Side-chain swaps in a nanobody against a RESA N-terminal domain-containing protein

The target is a Plasmodium RESA N-terminal domain-containing protein from Thermoprotei, or possibly one domain of it. Its binding site is largely helical and mixes acidic and hydrophobic side chains.

Target sequence: MSNTGDCLDHYIKAVDEGGSHVDSEPEKTLETLYKVFEEIIKILAYHHNVEDVMSRVEFFGEWSIEDLTNTINQLSEVYGEEIILLWDDILAFYTLNEKDPSKIKEMLDLFKIFLIKISSEICREK

Starting binder, a 122-residue nanobody: QVQLVESGGGLVQPGGSLRLSCAASGFNPSIYSGGWYRQAPGKQRELVARFGRYGRTLYADSVKGRFTISGDNAKNTVYLQMNSLKPEDTAVYYCNARISQEGGSGRLELYWGQGTQVTVSS

In silico complex, binder last:
Amino acid sequence: MSNTGDCLDHYIKAVDEGGSHVDSEPEKTLETLYKVFEEIIKILAYHHNVEDVMSRVEFFGEWSIEDLTNTINQLSEVYGEEIILLWDDILAFYTLNEKDPSKIKEMLDLFKIFLIKISSEICREK
Amino acid sequence: QVQLVESGGGLVQPGGSLRLSCAASGFNPSIYSGGWYRQAPGKQRELVARFGRYGRTLYADSVKGRFTISGDNAKNTVYLQMNSLKPEDTAVYYCNARISQEGGSGRLELYWGQGTQVTVSS
């Protein structure tokens, strides 16, 4: 019996709920997008055994932006360059506190497509 | 081997303009995204302007309306046009970019320039 609906479903739901508030509370939507992506990067690091980053995080007890970026760079060998471009853009939106709802919506839609693809790959029973 | 080289910095009076360039070298490089950062003495490096996927541009609030990021694909160069300069714009300006080149590792690498000084002073 497949559990693919539960694996990343709450992240996909969080992104959808963030999108429903983008016009009134774009900063909150952007924070949700960044926090979800951060968690996805960590999940993928463990799933793909990104050892150098995970060893550093185990020693210091926390993830830095540099750790997340290094993980994304390595994950691009699996997911292609789009994961790098998506992370770089989301990080820039978050760093600059972008408030344009249409720009945030476009980014959110791209990220949701990526989330659905990842969910189909890592959450399906094998 | 890819290198990014900034140029165009210098000393300018308040209200003046400068145009920074960030040129990519290497074997047939392609710039996919990039940005300009600045660091004033005693401060953290901050993002100033960026272009990303699909050519969208982002700017720090402190430079909106005054700075414009642009590119020339034929020259593999990213520009920062800085108008109405203020003393608080004084900093070392760095570019970075995601670049691929023929014969590379197969992933986009992030490269940084070494920086160019901008000083806005009467």

All structures and binding outcomes are computed predictions, not measurements. Residues are numbered sequentially along each chain, without an antibody numbering scheme. Each round modifies the incumbent, the best design so far, and its swaps are carried forward only where stated.

Round 1. The Y59F variant is predicted to bind about as well as the starting design. This CDR2 residue only grazes target L96 with either ring, which suggests that the tyrosine hydroxyl contributes little to the interface.

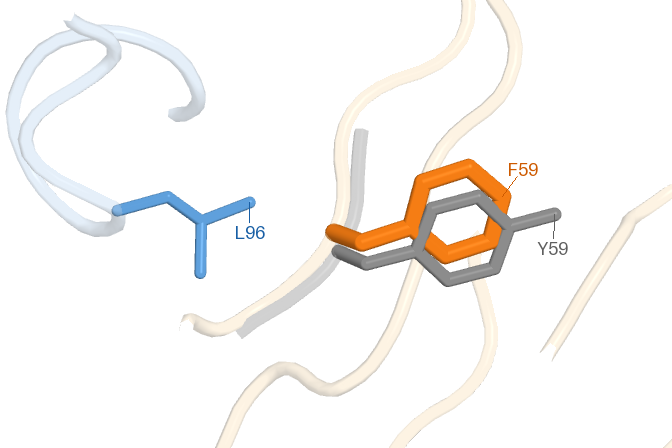
Y59F beside target L96, with the old side chain in gray, the new one in orange and target residues in blue. In every panel, a dashed line is a polar contact in that particular model; the text follows the consensus of the predictions, so the two can differ.

Round 2. G52N with R98K probably gives a far worse binder. In the incumbent, CDR2 G52 lightly brushes target D89, while CDR3 R98 hydrogen-bonds to target N73, rests against I84 and forms a salt bridge with D88. The variant cannot be placed reliably on the target, so its contacts offer no explanation, and neither swap can be blamed alone.

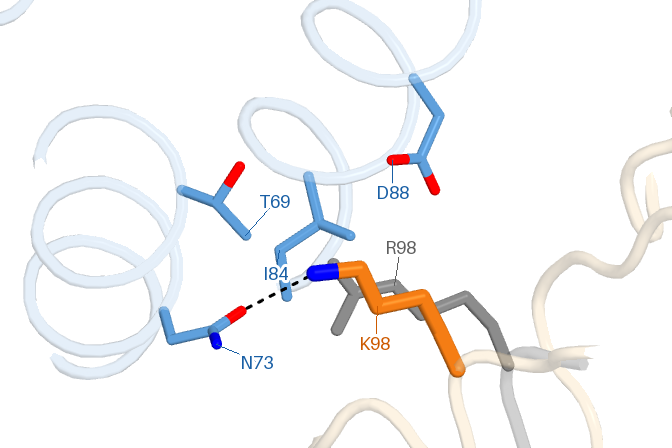
R98K with target T69, N73, I84 and D88.

Round 3. Y32E with S33E, both in CDR1, is expected to weaken the complex greatly. Binder Y32 lies against target E81 and L85, and binder S33 skims target L85 and D88. No dependable binding geometry emerges for the variant, but repulsion between the added carboxylates and this acidic surface is a plausible cause.

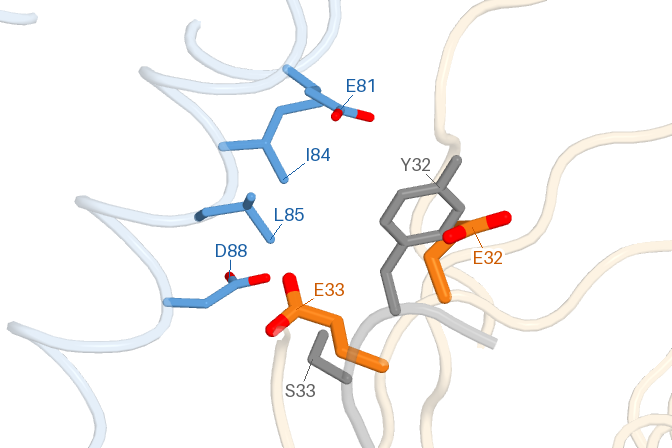
Y32E and S33E with target E81, I84, L85 and D88.

Round 4. The binder bearing R50K and Y59I is predicted to underperform the incumbent. In CDR2, K50 retains the arginine's contact with target D88 and salt bridge to D89, and also reaches A92. Binder I59, like the tyrosine, hardly meets target L96. These contacts do not account for the decline.

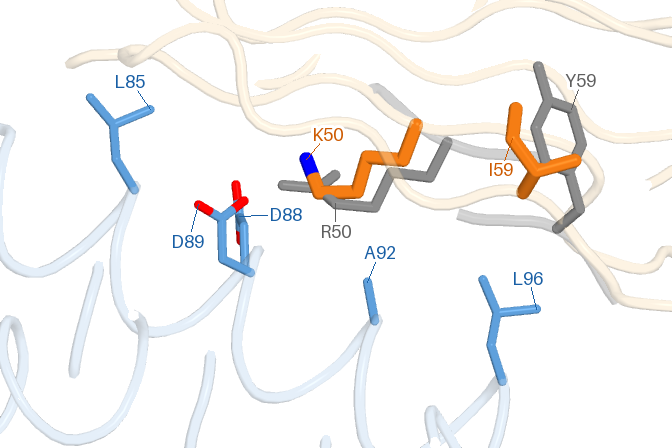
R50K and Y59I with target L85, D88, D89, A92 and L96.

Round 5. With Y32K and R107K, the binder is expected to bind more avidly than the incumbent. Binder K32 keeps the contact with target L85 and replaces simple packing against E81 with a salt bridge. In CDR3, K107 loses the arginine's bridge to target E77, while neighbouring L108 gains contact with target I84. The new charge pair may drive the gain, although neither swap is isolated. Both are carried forward.

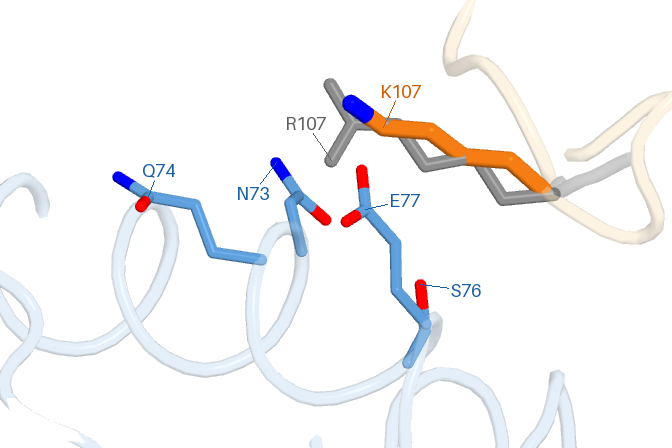
R107K with target N73, Q74, S76 and E77.

Round 6. With S33T, the modelled interaction is about as strong as before. Threonine, like serine, makes only marginal contact with target L85 and D88. Nearby contacts lapse without evident cost, including those of binder K32 with target L85 and binder L108 with target I84.

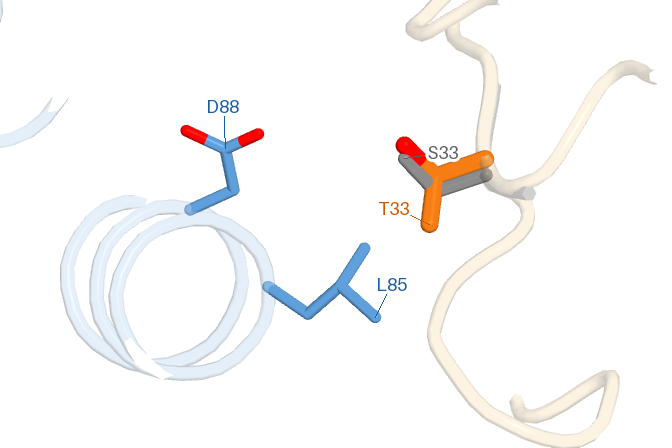
S33T with target L85 and D88.

Round 7. The R53S variant is predicted to bind about as well as the incumbent. This CDR2 swap removes salt bridges to target E81 and E82 but preserves contact with L85, and binder R56 settles against target F93. Either the bridges add little, as is common for exposed charge pairs, or the new packing offsets their loss.

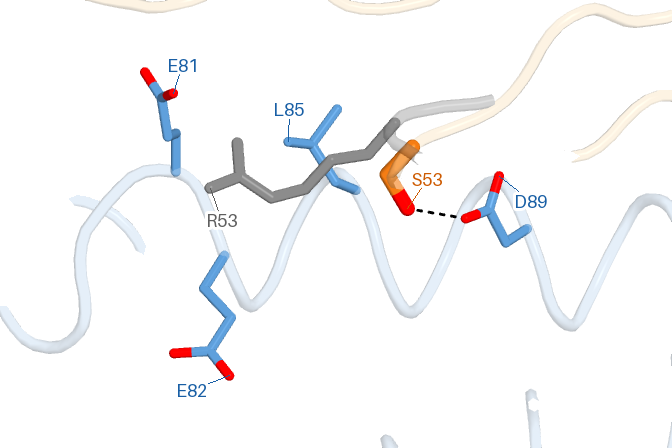
R53S with target E81, E82, L85 and D89.

Round 8. L58N is probably a neutral change. The CDR2 leucine sits against target A92, F93, L96 and E98, whereas asparagine keeps F93 and hydrogen-bonds to E98, a loop residue. Binder Y54 also leaves target L110. The hydrogen bond may compensate for the reduced hydrophobic contact.

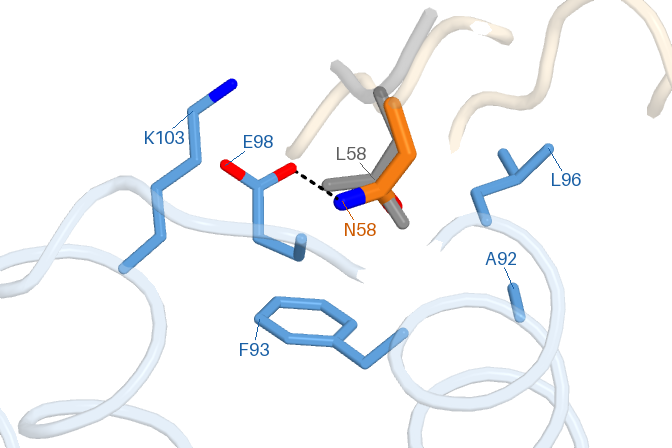
L58N with target A92, F93, L96, E98 and K103.

Round 9. G52L is expected to strengthen the complex. Where glycine scarcely reaches target D89, leucine fits against both D89 and F93, apparently filling vacant space beside the aromatic ring. The surrounding salt bridges rearrange: target D89 pairs with binder R53 and R56 instead of R50, and R53 releases target E81. L52 joins the incumbent.

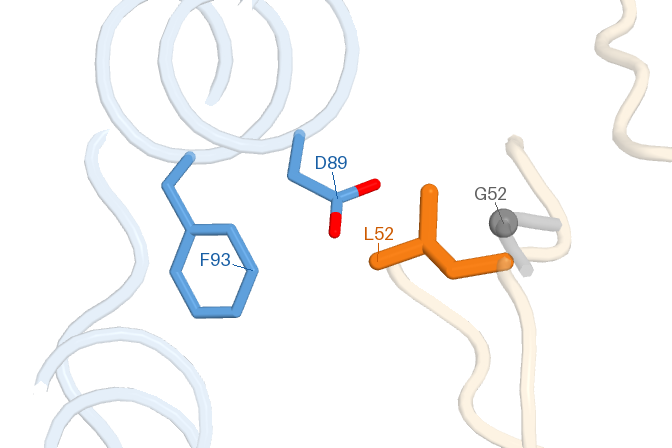
G52L with target D89 and F93.

Round 10. The binder bearing Y54R and R56Y underperforms the incumbent in the prediction. In CDR2, R54 maintains contact with target L110 and adds a salt bridge to E106. Binder Y56 trades the bridge to target D89 for contact with K103 and a hydrogen bond to E106. Binder T57 also loses its backbone hydrogen bond to target K103. The losses may outweigh the gains, but the swaps' separate effects are unknown.

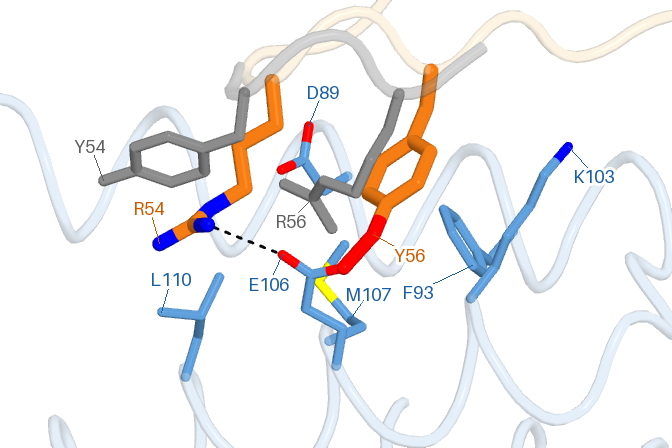
Y54R and R56Y with target D89, F93, K103, E106, M107 and L110.

Round 11. The binder with L58M is expected to bind far less avidly than the incumbent. Methionine retains leucine's contacts with target A92, F93 and E98 and adds L96. However, binder Y54 parts from target L110, and binder T57 loses its backbone bond to target K103. The longer side chain may displace this stretch of CDR2, although the contacts do not fully explain so large a drop.

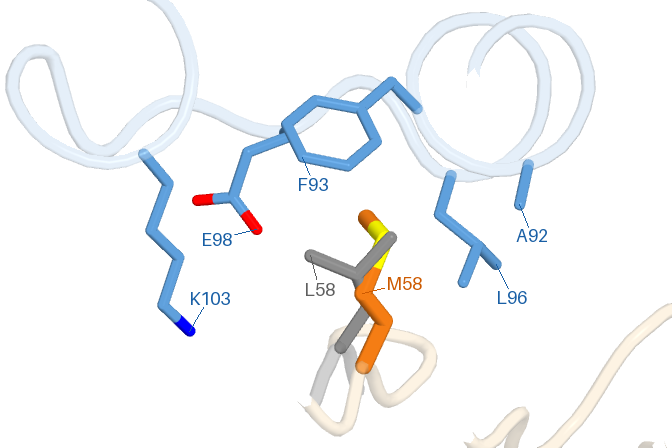
L58M with target A92, F93, L96, E98 and K103.

Round 12. With R50S and L58I, predicted binding is essentially undisturbed. Binder R50 is peripheral in this incumbent, only grazing target D88 and A92, and serine is similarly marginal. Binder I58 keeps the leucine's partners and reaches target L96. Methionine contacts the same residues, so side-chain length or shape may explain why the two fare differently.

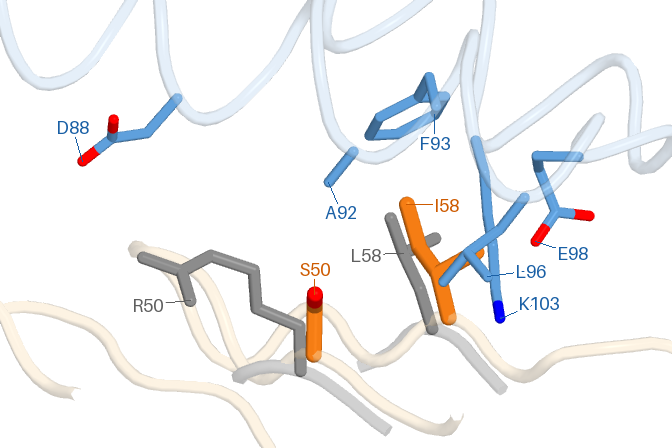
R50S and L58I with target D88, A92, F93, L96, E98 and K103.

Round 13. The R98F variant is predicted to bind better than the incumbent. Phenylalanine forfeits the salt bridge to target D88 but still lies against I84 and D88. Binder S33 now hydrogen-bonds to target D88, and binder L52 extends to target D88 and A92. The ring plausibly suits the hydrophobic I84, while serine gives the carboxylate another polar partner. F98 is carried forward.

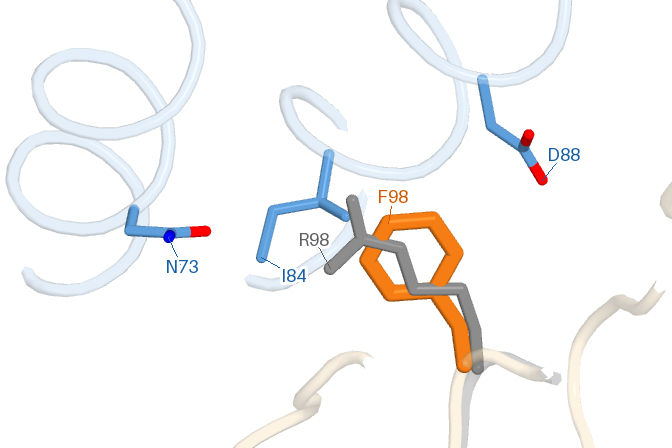
R98F with target N73, I84 and D88.

Round 14. Y59L with L108F probably yields a worse binder, as modelled. Binder position 59 remains at the fringe of target L96, and binder F108 meets target E81, I84 and L85 just as leucine does. The contacts leave the result unexplained, and either swap could be responsible.

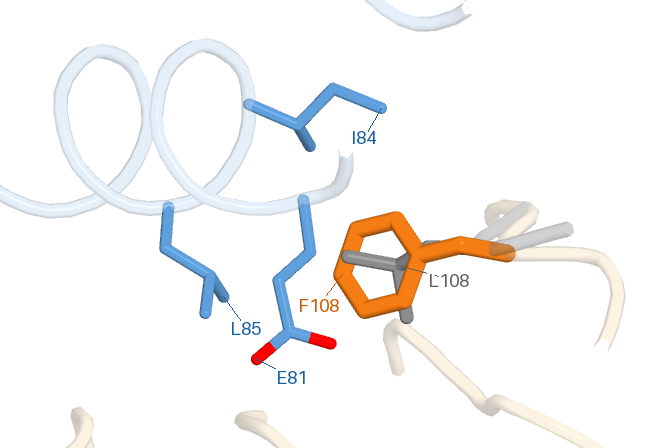
L108F with target E81, I84 and L85.

Round 15. L52Y is expected to weaken the complex greatly. Leucine nestles among target D88, D89, A92 and F93, whereas tyrosine keeps only D89. Binder R53 also loses its bridge to target D89, and framework L47 of the binder leaves target T95. The phenol ring appears too bulky for this space.

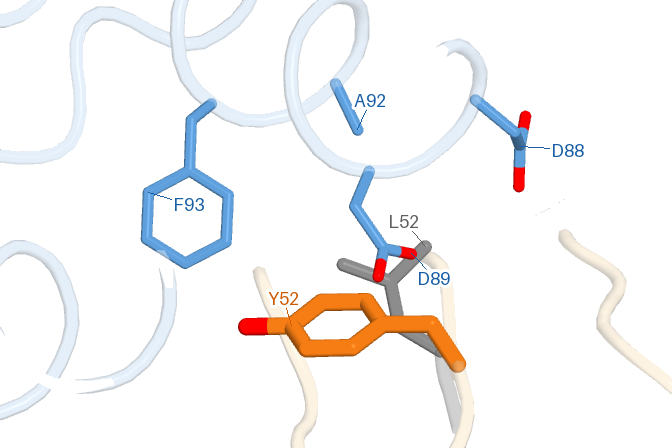
L52Y with target D88, D89, A92 and F93.

Round 16. The binder bearing L52G is predicted to underperform the incumbent. Restoring glycine removes the leucine's packing, leaves only a faint contact with target D89 and breaks the bridge from binder R53 to that residue. This supports the inference that leucine fills useful space and helps position its neighbour.

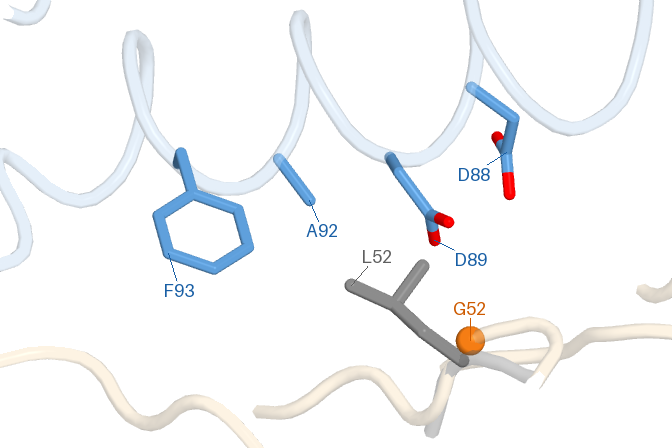
L52G with target D88, D89, A92 and F93.

Round 17. The binder with K107T is expected to bind about as avidly as the incumbent. Binder K107, which forms a salt bridge with target E77 in this incumbent, gives way to a threonine with no persistent target contact. The bridge therefore appears dispensable.

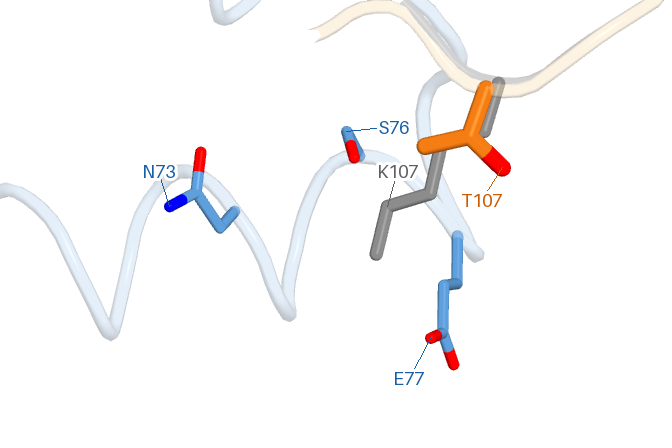
K107T with target N73, S76 and E77.

The best design overall is that of round 13, which carries Y32K, G52L, R98F and R107K. It is predicted to bind far better than the starting design, and its interface is modelled with confidence.

Final sequence: QVQLVESGGGLVQPGGSLRLSCAASGFNPSIKSGGWYRQAPGKQRELVARFLRYGRTLYADSVKGRFTISGDNAKNTVYLQMNSLKPEDTAVYYCNAFISQEGGSGKLELYWGQGTQVTVSS

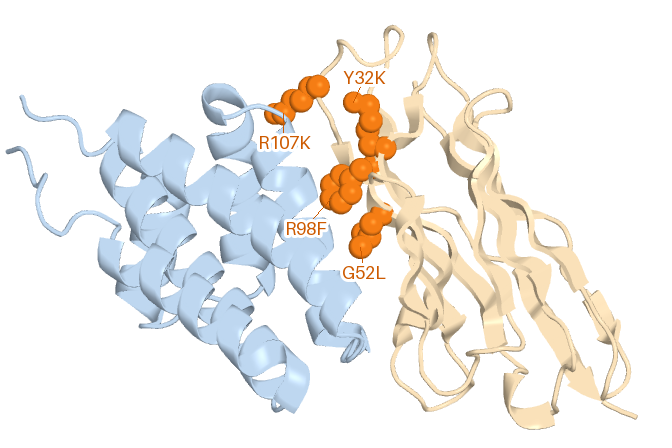
The final complex, with the target in pale blue, the binder in pale orange and the side chains that differ from the start as orange spheres.

The predictions favor a binder that combines well-fitted hydrophobic side chains with positive charge facing the acidic helices. The clearest evidence, from single swaps, supports leucine at binder position 52, against target D89 and F93, and phenylalanine at binder position 98, against target I84 and D88. Lysine at binder position 32, paired with target E81, also appears favorable, although it is tested only alongside R107K. Supporting contacts run from binder S33 to target D88, binder R56 to target D89, binder T57 to target K103, and binder L108 to target I84 and L85.

Salt bridges are not uniformly valuable, since binder positions 50, 53 and 107 accept small polar residues in the backgrounds tested. Binder position 58 accommodates leucine, isoleucine or asparagine. The predictions disfavor methionine at 58, tyrosine or glycine at 52, and paired glutamates at 32 and 33, facing the target's own carboxylates.